# Reshaping a nanobody against a putative restriction endonuclease domain

The target was a putative restriction endonuclease domain-containing protein.

Target sequence: MALPQKQVYTSEDYWNLPDGQRAELIDGKLYAMAPPYRIHQELVGELYSTIHNYIHLKNGFCKVYPAPFAVNLTANDKTWVEPDISVICDKSKLSDRGCEGAPDWIIEIVSPGSSRMDYSVKLFKYRTAGVREYWIVNPLKKVVQTYSFEGEEDSNAFLFDEEIPVHIFDGLTIKISELLQ

Starting nanobody, numbered sequentially along the chain: QVQLVESGGGSVQAGGSLRLSCAASGRTSSIKAMAWFRQAPGKERENVAVIGWKDGYTYYAESVKGRFTISRDNAKNTVYLQMNSLKPEDTAVYYCAALVLSSRSPRSSRLYLYWGQGTQVTVSS

Predicted starting complex, target first:
């Protein structure tokens, strides 16, 4: 639930959150983040490792970061998100604070009891900001929704035991059930 | 974004027929497929039939092949399930569902984002 006590929150409000409080700033509104469960953290670690090892194996120059990792999504004062996984292939976007502008690939993992932003709003924000690929991984339902924003845009749904092609990395497929063993 | 309303459920004797309807409204242009699922007491929800929205592809569970027919009227955004030769084992709540993402597994209920509230079908012997 947003904290509407201010008309507009800024980057300073985001960076000055009290210790132990985490939130995302979206269009000047703060949205609290719930603590993650074990399955969420397991998926972050496994996805990070899989993507990192693939990039390294191919001598690629993209970088992958697990949350917490701040993304100044629109490179302005009003939107800072913390995707569970961010893949950035334009290193000029990297700063000491995180990423300035849109990552190439964002993965978000659904948590029980999370007060996360409405996924349709995030989908629109990521597409408009220039994200190339967006995944919503739902360990409760054991499904993955994938969105490609390049060329003819498409959206797909996969079960955890299906091989999921990664649009921005030709030749990479991910099967979530194998990651979770 | 997509609302689904079922109708046509009820009680019938074994060997009888029923026709279920499911009207879709809202952002119906996003629909890739429509499906009927059912859930009997104490059992898991199972796919009964699927119909592709543009190509008309159909799939039927083995337990209903030859007895049930799924069809669509795209002008009315409505899908139908004609259920013939009904058996007591067909007793269940029947749900209409809409698939709005492309999928290789359109029989899996977990991939459907939009659901009707269900309609009861009771088949007495």
């Amino acid at each position: 639930m947003a904290l509407p006590q201010k008309q507009v929150y800024t980057s300073e409000d985001y960076w000055n959150l009290p210790d132990g409080q985490r939130a995302e700033l979206i269009d000047g509104k703060l949205y609290a983040m719930a603590p993650p469960y074990r399955i969420h953290q397991e998926l972050v670690g496994e996805l990070y490792s899989t993507i990192h090892n693939y990039i390294h194996l191919k001598n690629g120059f993209c970088k992958v970061y697990p949350a917490p990792f701040a993304v100044n999504l629109t490179a302005n004062d009003k939107t800072w998100v913390e995707p569970d996984i961010s893949v950035i292939c334009d290193k000029s976007k990297l700063s000491d604070r995180g990423c300035e502008g849109a990552p190439d690939w964002i993965i978000e993992i659904v948590s029980p009891g999370s007060s996360r932003m409405d996924y349709s709003v995030k989908l629109f924000k990521y597409r408009t900001a220039g994200v190339r690929e967006y995944w919503i991984v739902n360990p409760l339902k054991k499904v993955v929704q994938t969105y490609s924003f390049e060329g003819e845009e498409d959206s797909n749904a996969f079960l955890f035991d299906e091989e999921i092609p990664v649009h921005i990395f030709d030749g990479l497929t991910i099967k979530i059930s194998e990651l979770l063993q | 974004q997509v609302q689904l309303v079922e109708s046509g459920g009820g009680s019938v004797q074994a060997g009888g027929s029923l026709r279920l309807s499911c009207a879709a409204s809202g952002r119906t242009s996003s629909i890739k497929a429509m499906a009927w699922f059912r859930q009997a007491p104490g059992k898991e929800r199972e796919n009964v039939a699927v119909i592709g929205w543009k190509d008309g592809y159909t799939y039927y569970a083995e337990s209903v092949k030859g007895r049930f027919t799924i069809s669509r009227d795209n002008a009315k955004n409505t899908v139908y399930l004609q259920m013939n030769s009904l058996k007591p084992e067909d007793t269940a709540v029947y749900y209409c569902a809409a698939l709005v993402l492309s999928s290789r597994s359109p029989r899996s209920s977990r991939l459907y984002l939009y659901w009707g509230q269900g309609t009861q079908v009771t088949v007495s012997s």

All structures and mutation effects described here were inferred from computer predictions, not measured.

## CDR3 along the target's strands

The first variant combined p.Ser103His, p.Arg110Thr and p.Leu111Phe in the nanobody's CDR3 loop. Ser103 had grazed target Ala157, Arg110 had hydrogen-bonded to the backbone of target Lys141, and Leu111 had rested on target Val143, Ala157 and Leu159. The combination was predicted to diminish binding sharply, and no reliable complex emerged. A phenyl ring may have crowded the hydrophobic patch that held leucine, but any of the mutations could have been responsible.

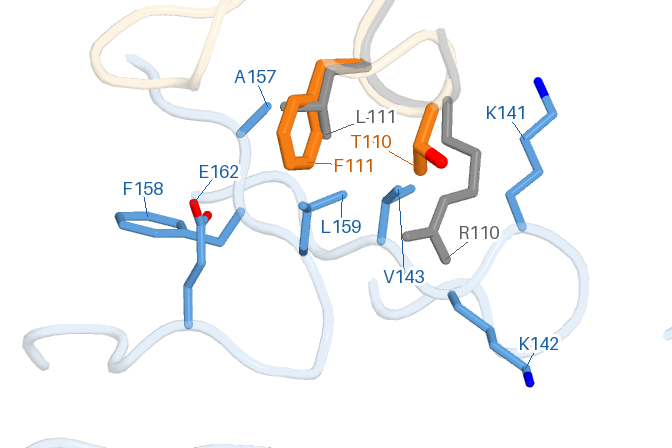
The sites of p.Leu111Phe and p.Arg110Thr, overlaid on the earlier pose near target Lys141, Val143, Ala157 and Leu159, with old side chains gray, new ones orange and target residues blue. Only one of the repeated predictions is pictured each time, with dashes for its possible hydrogen bonds; the text follows the consensus of the predictions, so the two can differ.

With the starting design still the running best, p.Ser103Arg and p.Arg110Lys altered the residues beside target Ala157 and Lys141, respectively. This pair was computed to be highly unfavorable, leaving the binding mode uncertain. Lysine kept the charge at 110 but lacked arginine's broad hydrogen-bonding group, while position 103 gained both bulk and charge. Either might have mattered.

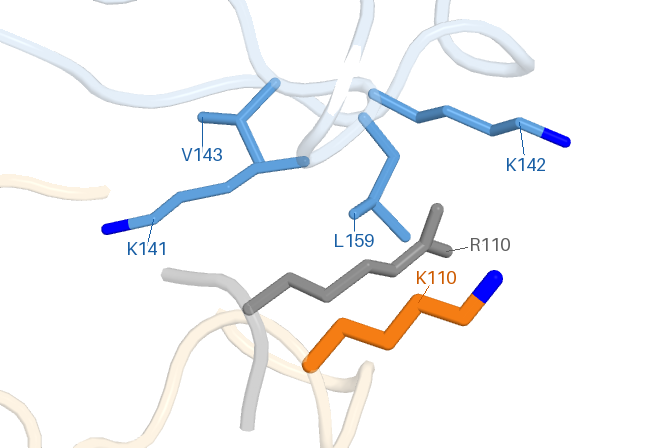
The p.Arg110Lys site beside target Lys141, Val143 and Leu159.

Next came p.Leu101Asn, p.Ser102Gly and p.Arg110Asn. Leu101 had lain across target Gln145, Tyr147, Ser155, Asn156 and Ala157. Ser102 had formed backbone-to-backbone hydrogen bonds with target Ser155 and Ala157, and Arg110 had reached target Lys141. The set was predicted to be very harmful, with no dependable placement on the target. Plausibly, asparagine offered too little nonpolar surface at 101, or glycine loosened the backbone that paired with the target's strand.

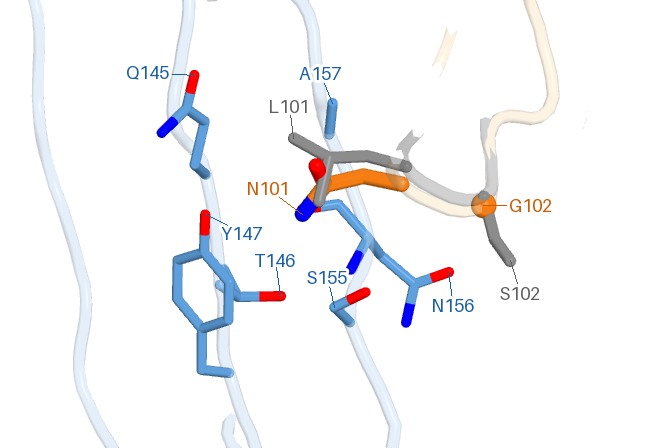
The sites of p.Leu101Asn and p.Ser102Gly near target Gln145, Tyr147, Ser155 and Ala157.

Another variant carried p.Ser103Gly, p.Arg104Tyr and p.Leu113Pro. Arg104 had hydrogen-bonded to the backbone of target Glu163, while Ser103 and Leu113 had only brushed target Ala157 and Gln145, respectively. Predicted binding fell steeply, and the model could not settle on a complex. Glycine adds flexibility and proline restricts the backbone, so a change in loop shape was as plausible a cause as the loss of arginine.

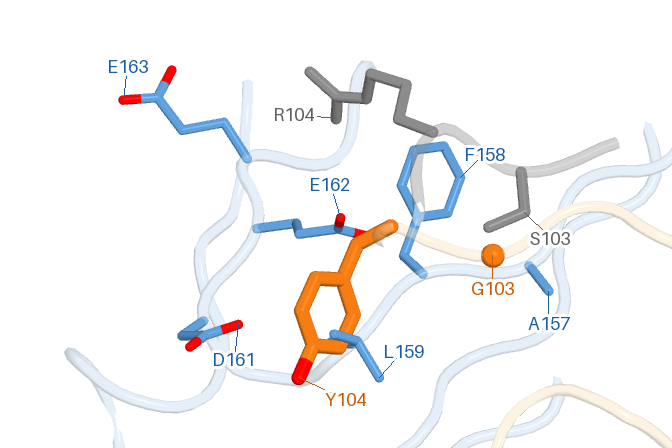
The sites of p.Arg104Tyr and p.Ser103Gly, overlaid on the earlier pose near target Ala157, Asp161, Glu162 and Glu163.

## Around target Ser155 and Val143

On its own, p.Ser102Asp changed the residue whose backbone paired with target Ser155 and Ala157. It was computed to be strongly unfavorable, and the resulting pose was unreliable. Aspartate can make the same backbone hydrogen bonds as serine, so the side chain was the likely problem. Its negative charge may have been repelled by nearby target Asp154 or poorly accommodated against the strand.

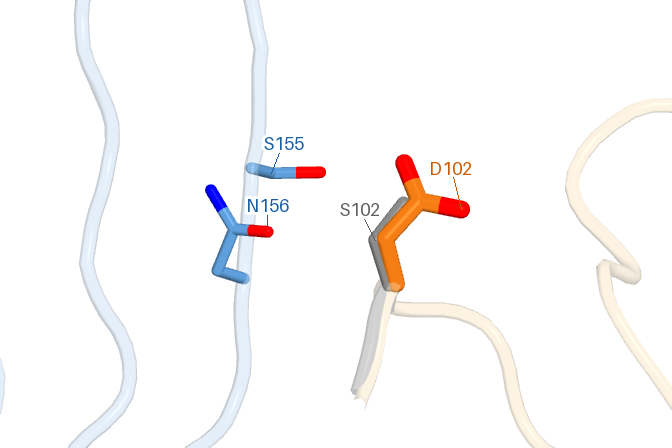
The p.Ser102Asp site next to target Ser155 and Asn156.

The mutation p.Leu101Asn returned, this time with p.Ser108Gly. Leu101 had covered the surface around target Tyr147, and Ser108 had leaned on target Leu159. Together they were predicted to diminish binding greatly, and no trustworthy interface formed. This again suggested that a small polar residue suited position 101 poorly, although glycine at 108 could also have unsettled the loop.

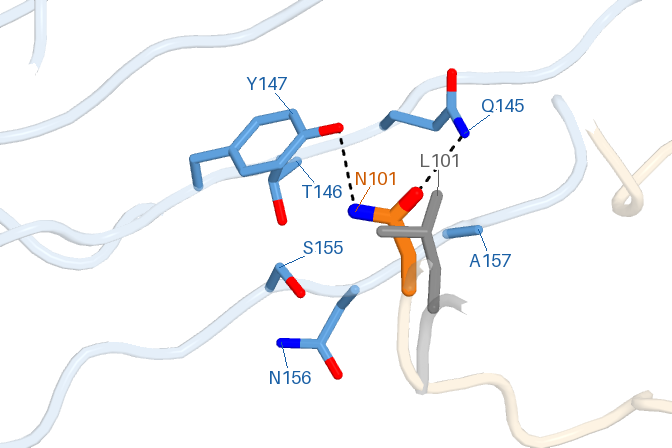
The p.Leu101Asn site facing target Gln145, Tyr147, Asn156 and Ala157.

Pairing p.Ser102Pro with p.Arg110Tyr replaced the serine bonded to target Ser155 and Ala157 and the arginine bonded to target Lys141. The prediction was a very harmful effect, with the nanobody's position left unresolved. Proline has no backbone amide hydrogen to donate, so it probably disrupted the strand pairing, though tyrosine's share could not be separated.

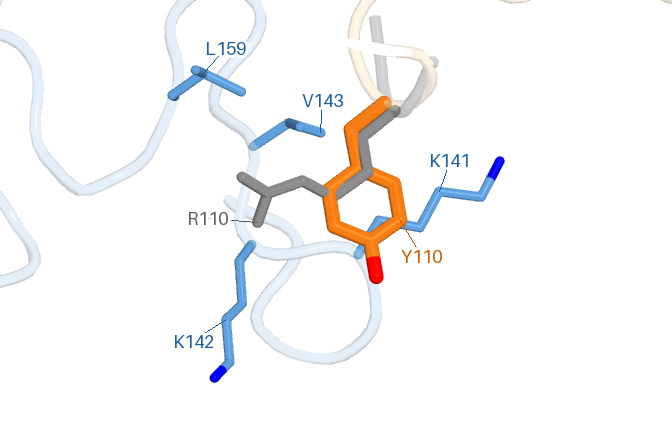
The p.Arg110Tyr site, overlaid on the earlier pose near target Lys141, Val143 and Leu159.

The single mutation p.Arg110Ile put a branched hydrocarbon in place of the side chain that had reached the backbone of target Lys141. It was computed to be unfavorable, though less severely than the preceding variants. Ile110 settled against target Val143 and Leu159, and the hydrogen bond was gone. Hydrophobic contact alone apparently did not replace what the longer, charged arginine had supplied.

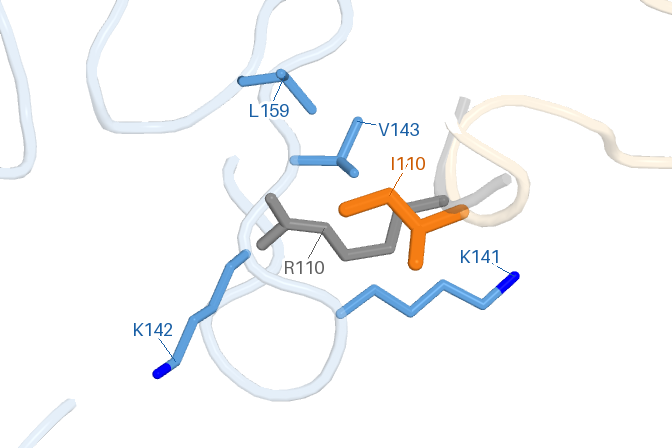
The p.Arg110Ile site among target Lys141, Val143 and Leu159.

## The surface around target Tyr147

In the next variant, p.Leu101Asp accompanied p.Arg110Lys, replacing the leucine against target Tyr147 and the arginine near target Lys141. The pair was predicted to be severely harmful and yielded no credible docking arrangement. Covering the target with a carboxylate would mean stripping water from a charge, a likely cost, although lysine may have contributed too.

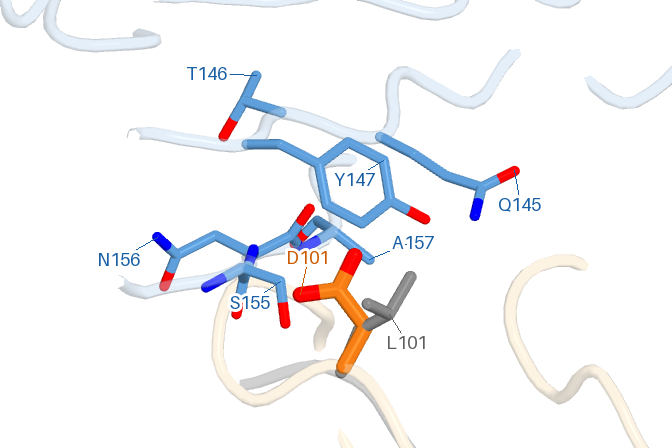
The p.Leu101Asp site, overlaid on the earlier pose against target Gln145, Tyr147 and Ala157.

The mutations p.Val100Ile and p.Ser102Asp followed. Val100 had made only glancing contact with target Ser155, whereas Ser102 had paired with that strand through its backbone. A large drop in binding was predicted, again without a well-defined complex. Asp102 had done much the same alone, so the result showed only that isoleucine did not rescue it.

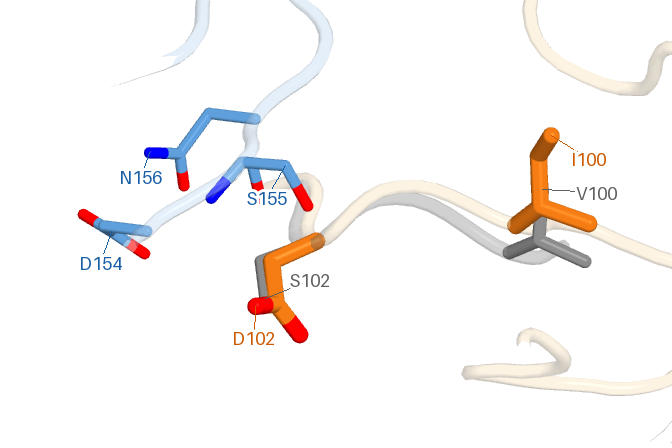
The sites of p.Ser102Asp and p.Val100Ile beside target Asp154, Ser155 and Asn156.

Then p.Leu101Phe alone exchanged the leucine lying on target Gln145, Tyr147, Ser155, Asn156 and Ala157 for an aromatic residue. It was predicted to boost binding, and this variant became the running best. Phe101 touched the same target residues. Its broad, flat ring probably covered them more fully, including the aromatic Tyr147, while keeping the position nonpolar.

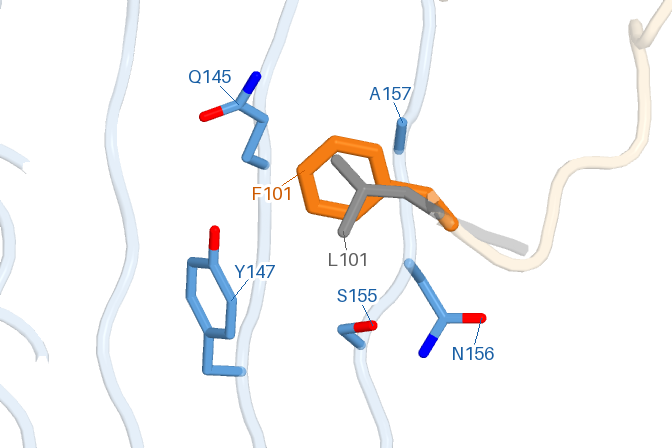
The p.Leu101Phe site against target Gln145, Tyr147, Ser155, Asn156 and Ala157.

On that new background, the reversion p.Phe101Leu was joined by p.Ser102Asp and p.Arg110Glu. These residues had respectively covered target Tyr147, paired with target Ser155 and Ala157, and bonded to target Lys141. The combination was computed to be far less favorable than the running best, and its pose was doubtful. Leu101 and Asp102 had each compared poorly before, so the charge reversal at 110 could not be judged separately.

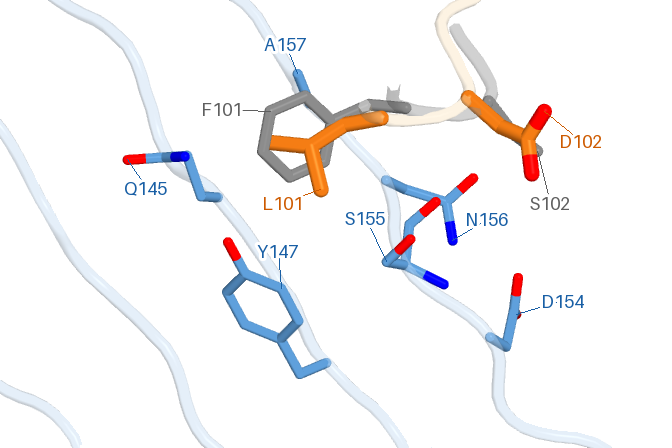
The sites of p.Phe101Leu and p.Ser102Asp near target Tyr147, Asp154, Ser155 and Ala157.

A further variant introduced p.Ser108Thr and p.Leu113Asp. Ser108 had sat against target Leu159, and Leu113 now skimmed target Arg116, Lys141 and Gln145. The pair was predicted to be very harmful, and the model lost a clear binding mode. Aspartate might have seemed a match for the basic target residues nearby, but no net benefit appeared. Threonine's extra methyl group may have crowded target Leu159, or the new charge may have disturbed the loop.

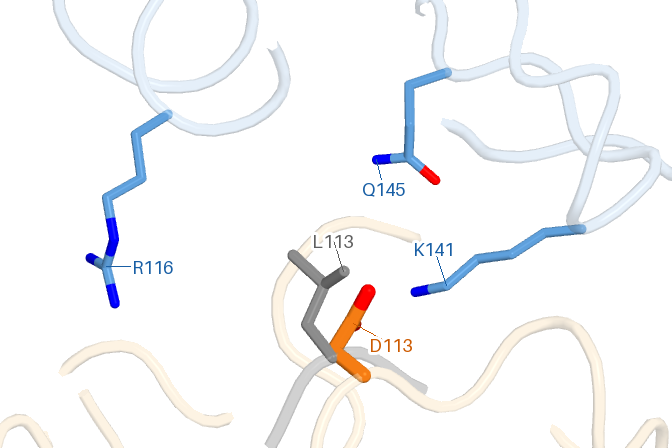
The p.Leu113Asp site near target Arg116, Lys141 and Gln145.

With p.Phe101Arg, a long cationic side chain replaced the ring that had spanned target Gln145, Tyr147 and the Ser155 strand. This was computed to be highly unfavorable, and no reliable contacts could be assigned. Size alone evidently did not suffice. Taken with the asparagine and aspartate variants, the result suggested that this surface preferred a nonpolar partner.

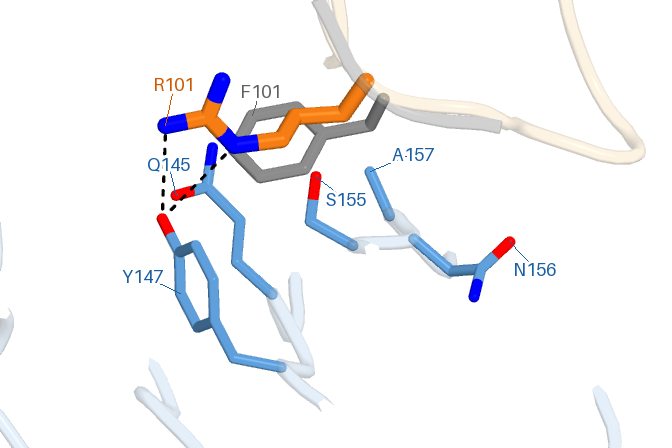
The p.Phe101Arg site facing target Gln145, Tyr147, Ser155 and Ala157.

## The flanks of the interface

The lone mutation p.Ser103Asp altered a residue that had made just a light contact with target Ala157. It was predicted to diminish binding drastically, leaving the complex poorly defined. So faint a contact did not explain the effect. Because the variants with histidine, arginine or glycine here had also fared badly, serine may have helped shape the loop.

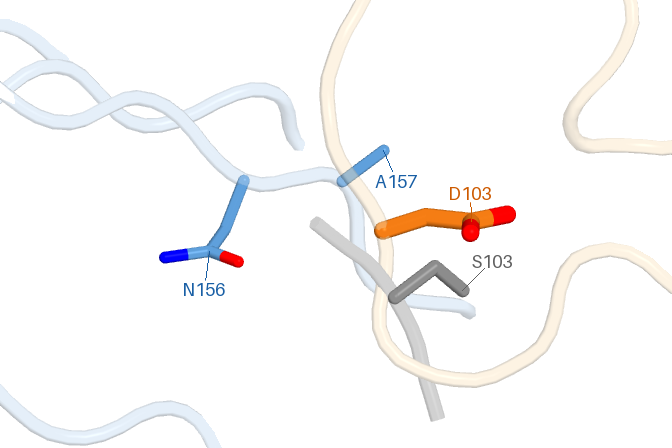
The p.Ser103Asp site beside target Asn156 and Ala157.

Next, p.Arg110Gly and p.Leu113Gln changed the arginine bonded to target Lys141 and the leucine that skirted target Arg116, Lys141 and Gln145. The variant was computed to be unfavorable, and the Phe101 design remained the running best. Gly110 only brushed target Val143, and Gln113 kept a faint contact with target Gln145. Losing arginine was the likelier cause, given the isoleucine result, though it was not isolated here.

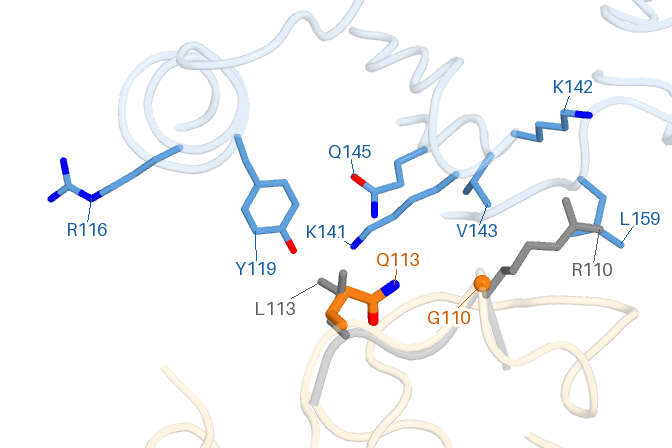
The sites of p.Arg110Gly and p.Leu113Gln near target Arg116, Lys141, Val143 and Gln145.

The mutations p.Ser102Asn and p.Ser105Arg came as a pair. Ser102 had bonded through its backbone to target Ser155 and Ala157, while Ser105 had touched target Leu159 and hydrogen-bonded to target Glu162. The pair was predicted to be helpful, and both joined Phe101 in the running best.

Asn102 retained the strand pairing and added a side-chain hydrogen bond to the backbone of target Ser155. Asparagine resembles aspartate in shape but is neutral and can donate hydrogen bonds, which may explain their different outcomes. Arg105 gave up the hydrogen bond to target Glu162, lay along that residue and Leu159, and formed a salt bridge with target Asp161. Both changes made chemical sense, but neither could be credited alone.

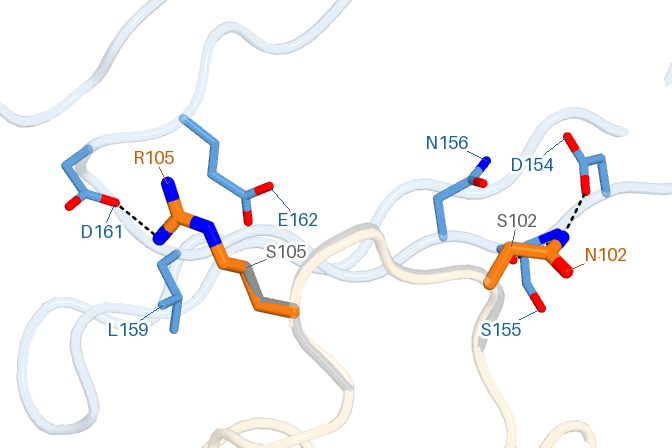
The sites of p.Ser102Asn and p.Ser105Arg with target Ser155, Leu159, Asp161 and Glu162.

Another variant combined p.Ser29Phe in CDR1, p.Tyr57Ser in CDR2 and p.Leu113Asn in CDR3. Neither Ser29 nor Tyr57 had contacted the target consistently, and Leu113 had only grazed target Gln145. The set was computed to be favorable, and all three were carried forward. Phe29 and Ser57 still lacked persistent contacts, and Asn113 remained just within reach of target Gln145. The contacts at these positions did not explain the gain.

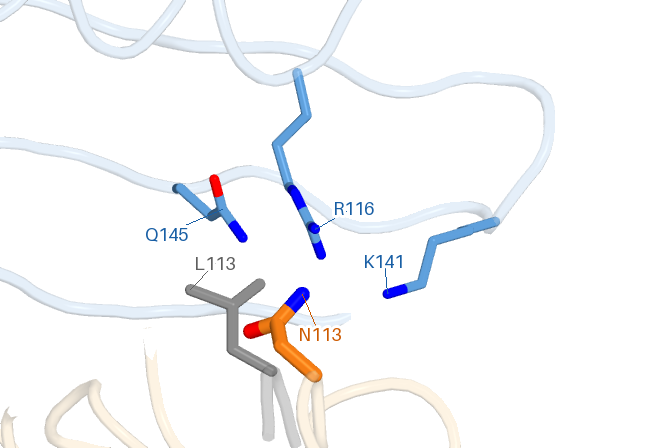
The p.Leu113Asn site near target Arg116, Lys141 and Gln145.

## The assembled interface

That last variant was the best overall and was predicted to bind far better than the starting nanobody. It carried p.Ser29Phe, p.Tyr57Ser, p.Leu101Phe, p.Ser102Asn, p.Ser105Arg and p.Leu113Asn.

Final sequence: QVQLVESGGGSVQAGGSLRLSCAASGRTFSIKAMAWFRQAPGKERENVAVIGWKDGSTYYAESVKGRFTISRDNAKNTVYLQMNSLKPEDTAVYYCAALVFNSRRPRSSRLYNYWGQGTQVTVSS

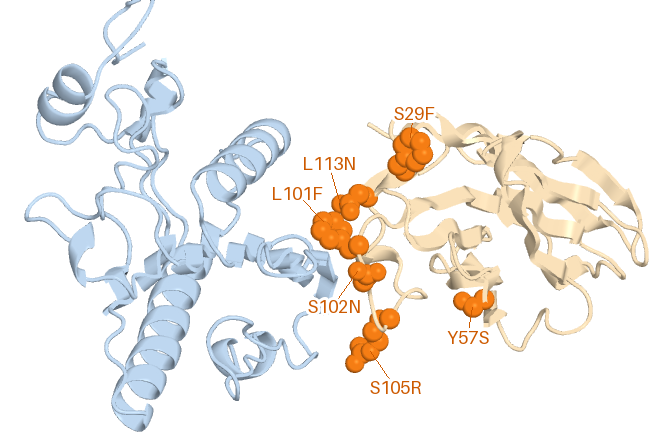
The whole final complex, with the target pale blue, the nanobody pale orange and the side chains that differ from the start as orange spheres.

In this confidently modelled interface, Asn102 also hydrogen-bonded to target Asp154. Arg110 rested on target Leu159, and the early hydrogen bonds from Arg110 and Arg104 to the target's backbone were no longer evident.

The predictions favored a binder that gripped this target through CDR3. Position 101 called for a large nonpolar side chain over target Gln145, Tyr147 and Ala157, with phenylalanine preferred to leucine. Position 102 suited a neutral polar residue whose backbone could pair with target Ser155 and Ala157. Asparagine there did best, together with arginine at 105 reaching the acidic target loop at Asp161 and Glu162.

Ser108, Arg110 and Leu111 gathered around target Leu159, with Leu111 also covering target Val143 and Ala157. The predictions supported keeping these and Ser103, although replacements at 108 and 111 were tried only in combination. They argued most directly against arginine at 101, aspartate at 102 or 103, and isoleucine at 110. Combined variants also counted against asparagine or aspartate at 101, and against glycine or proline along this stretch of the loop.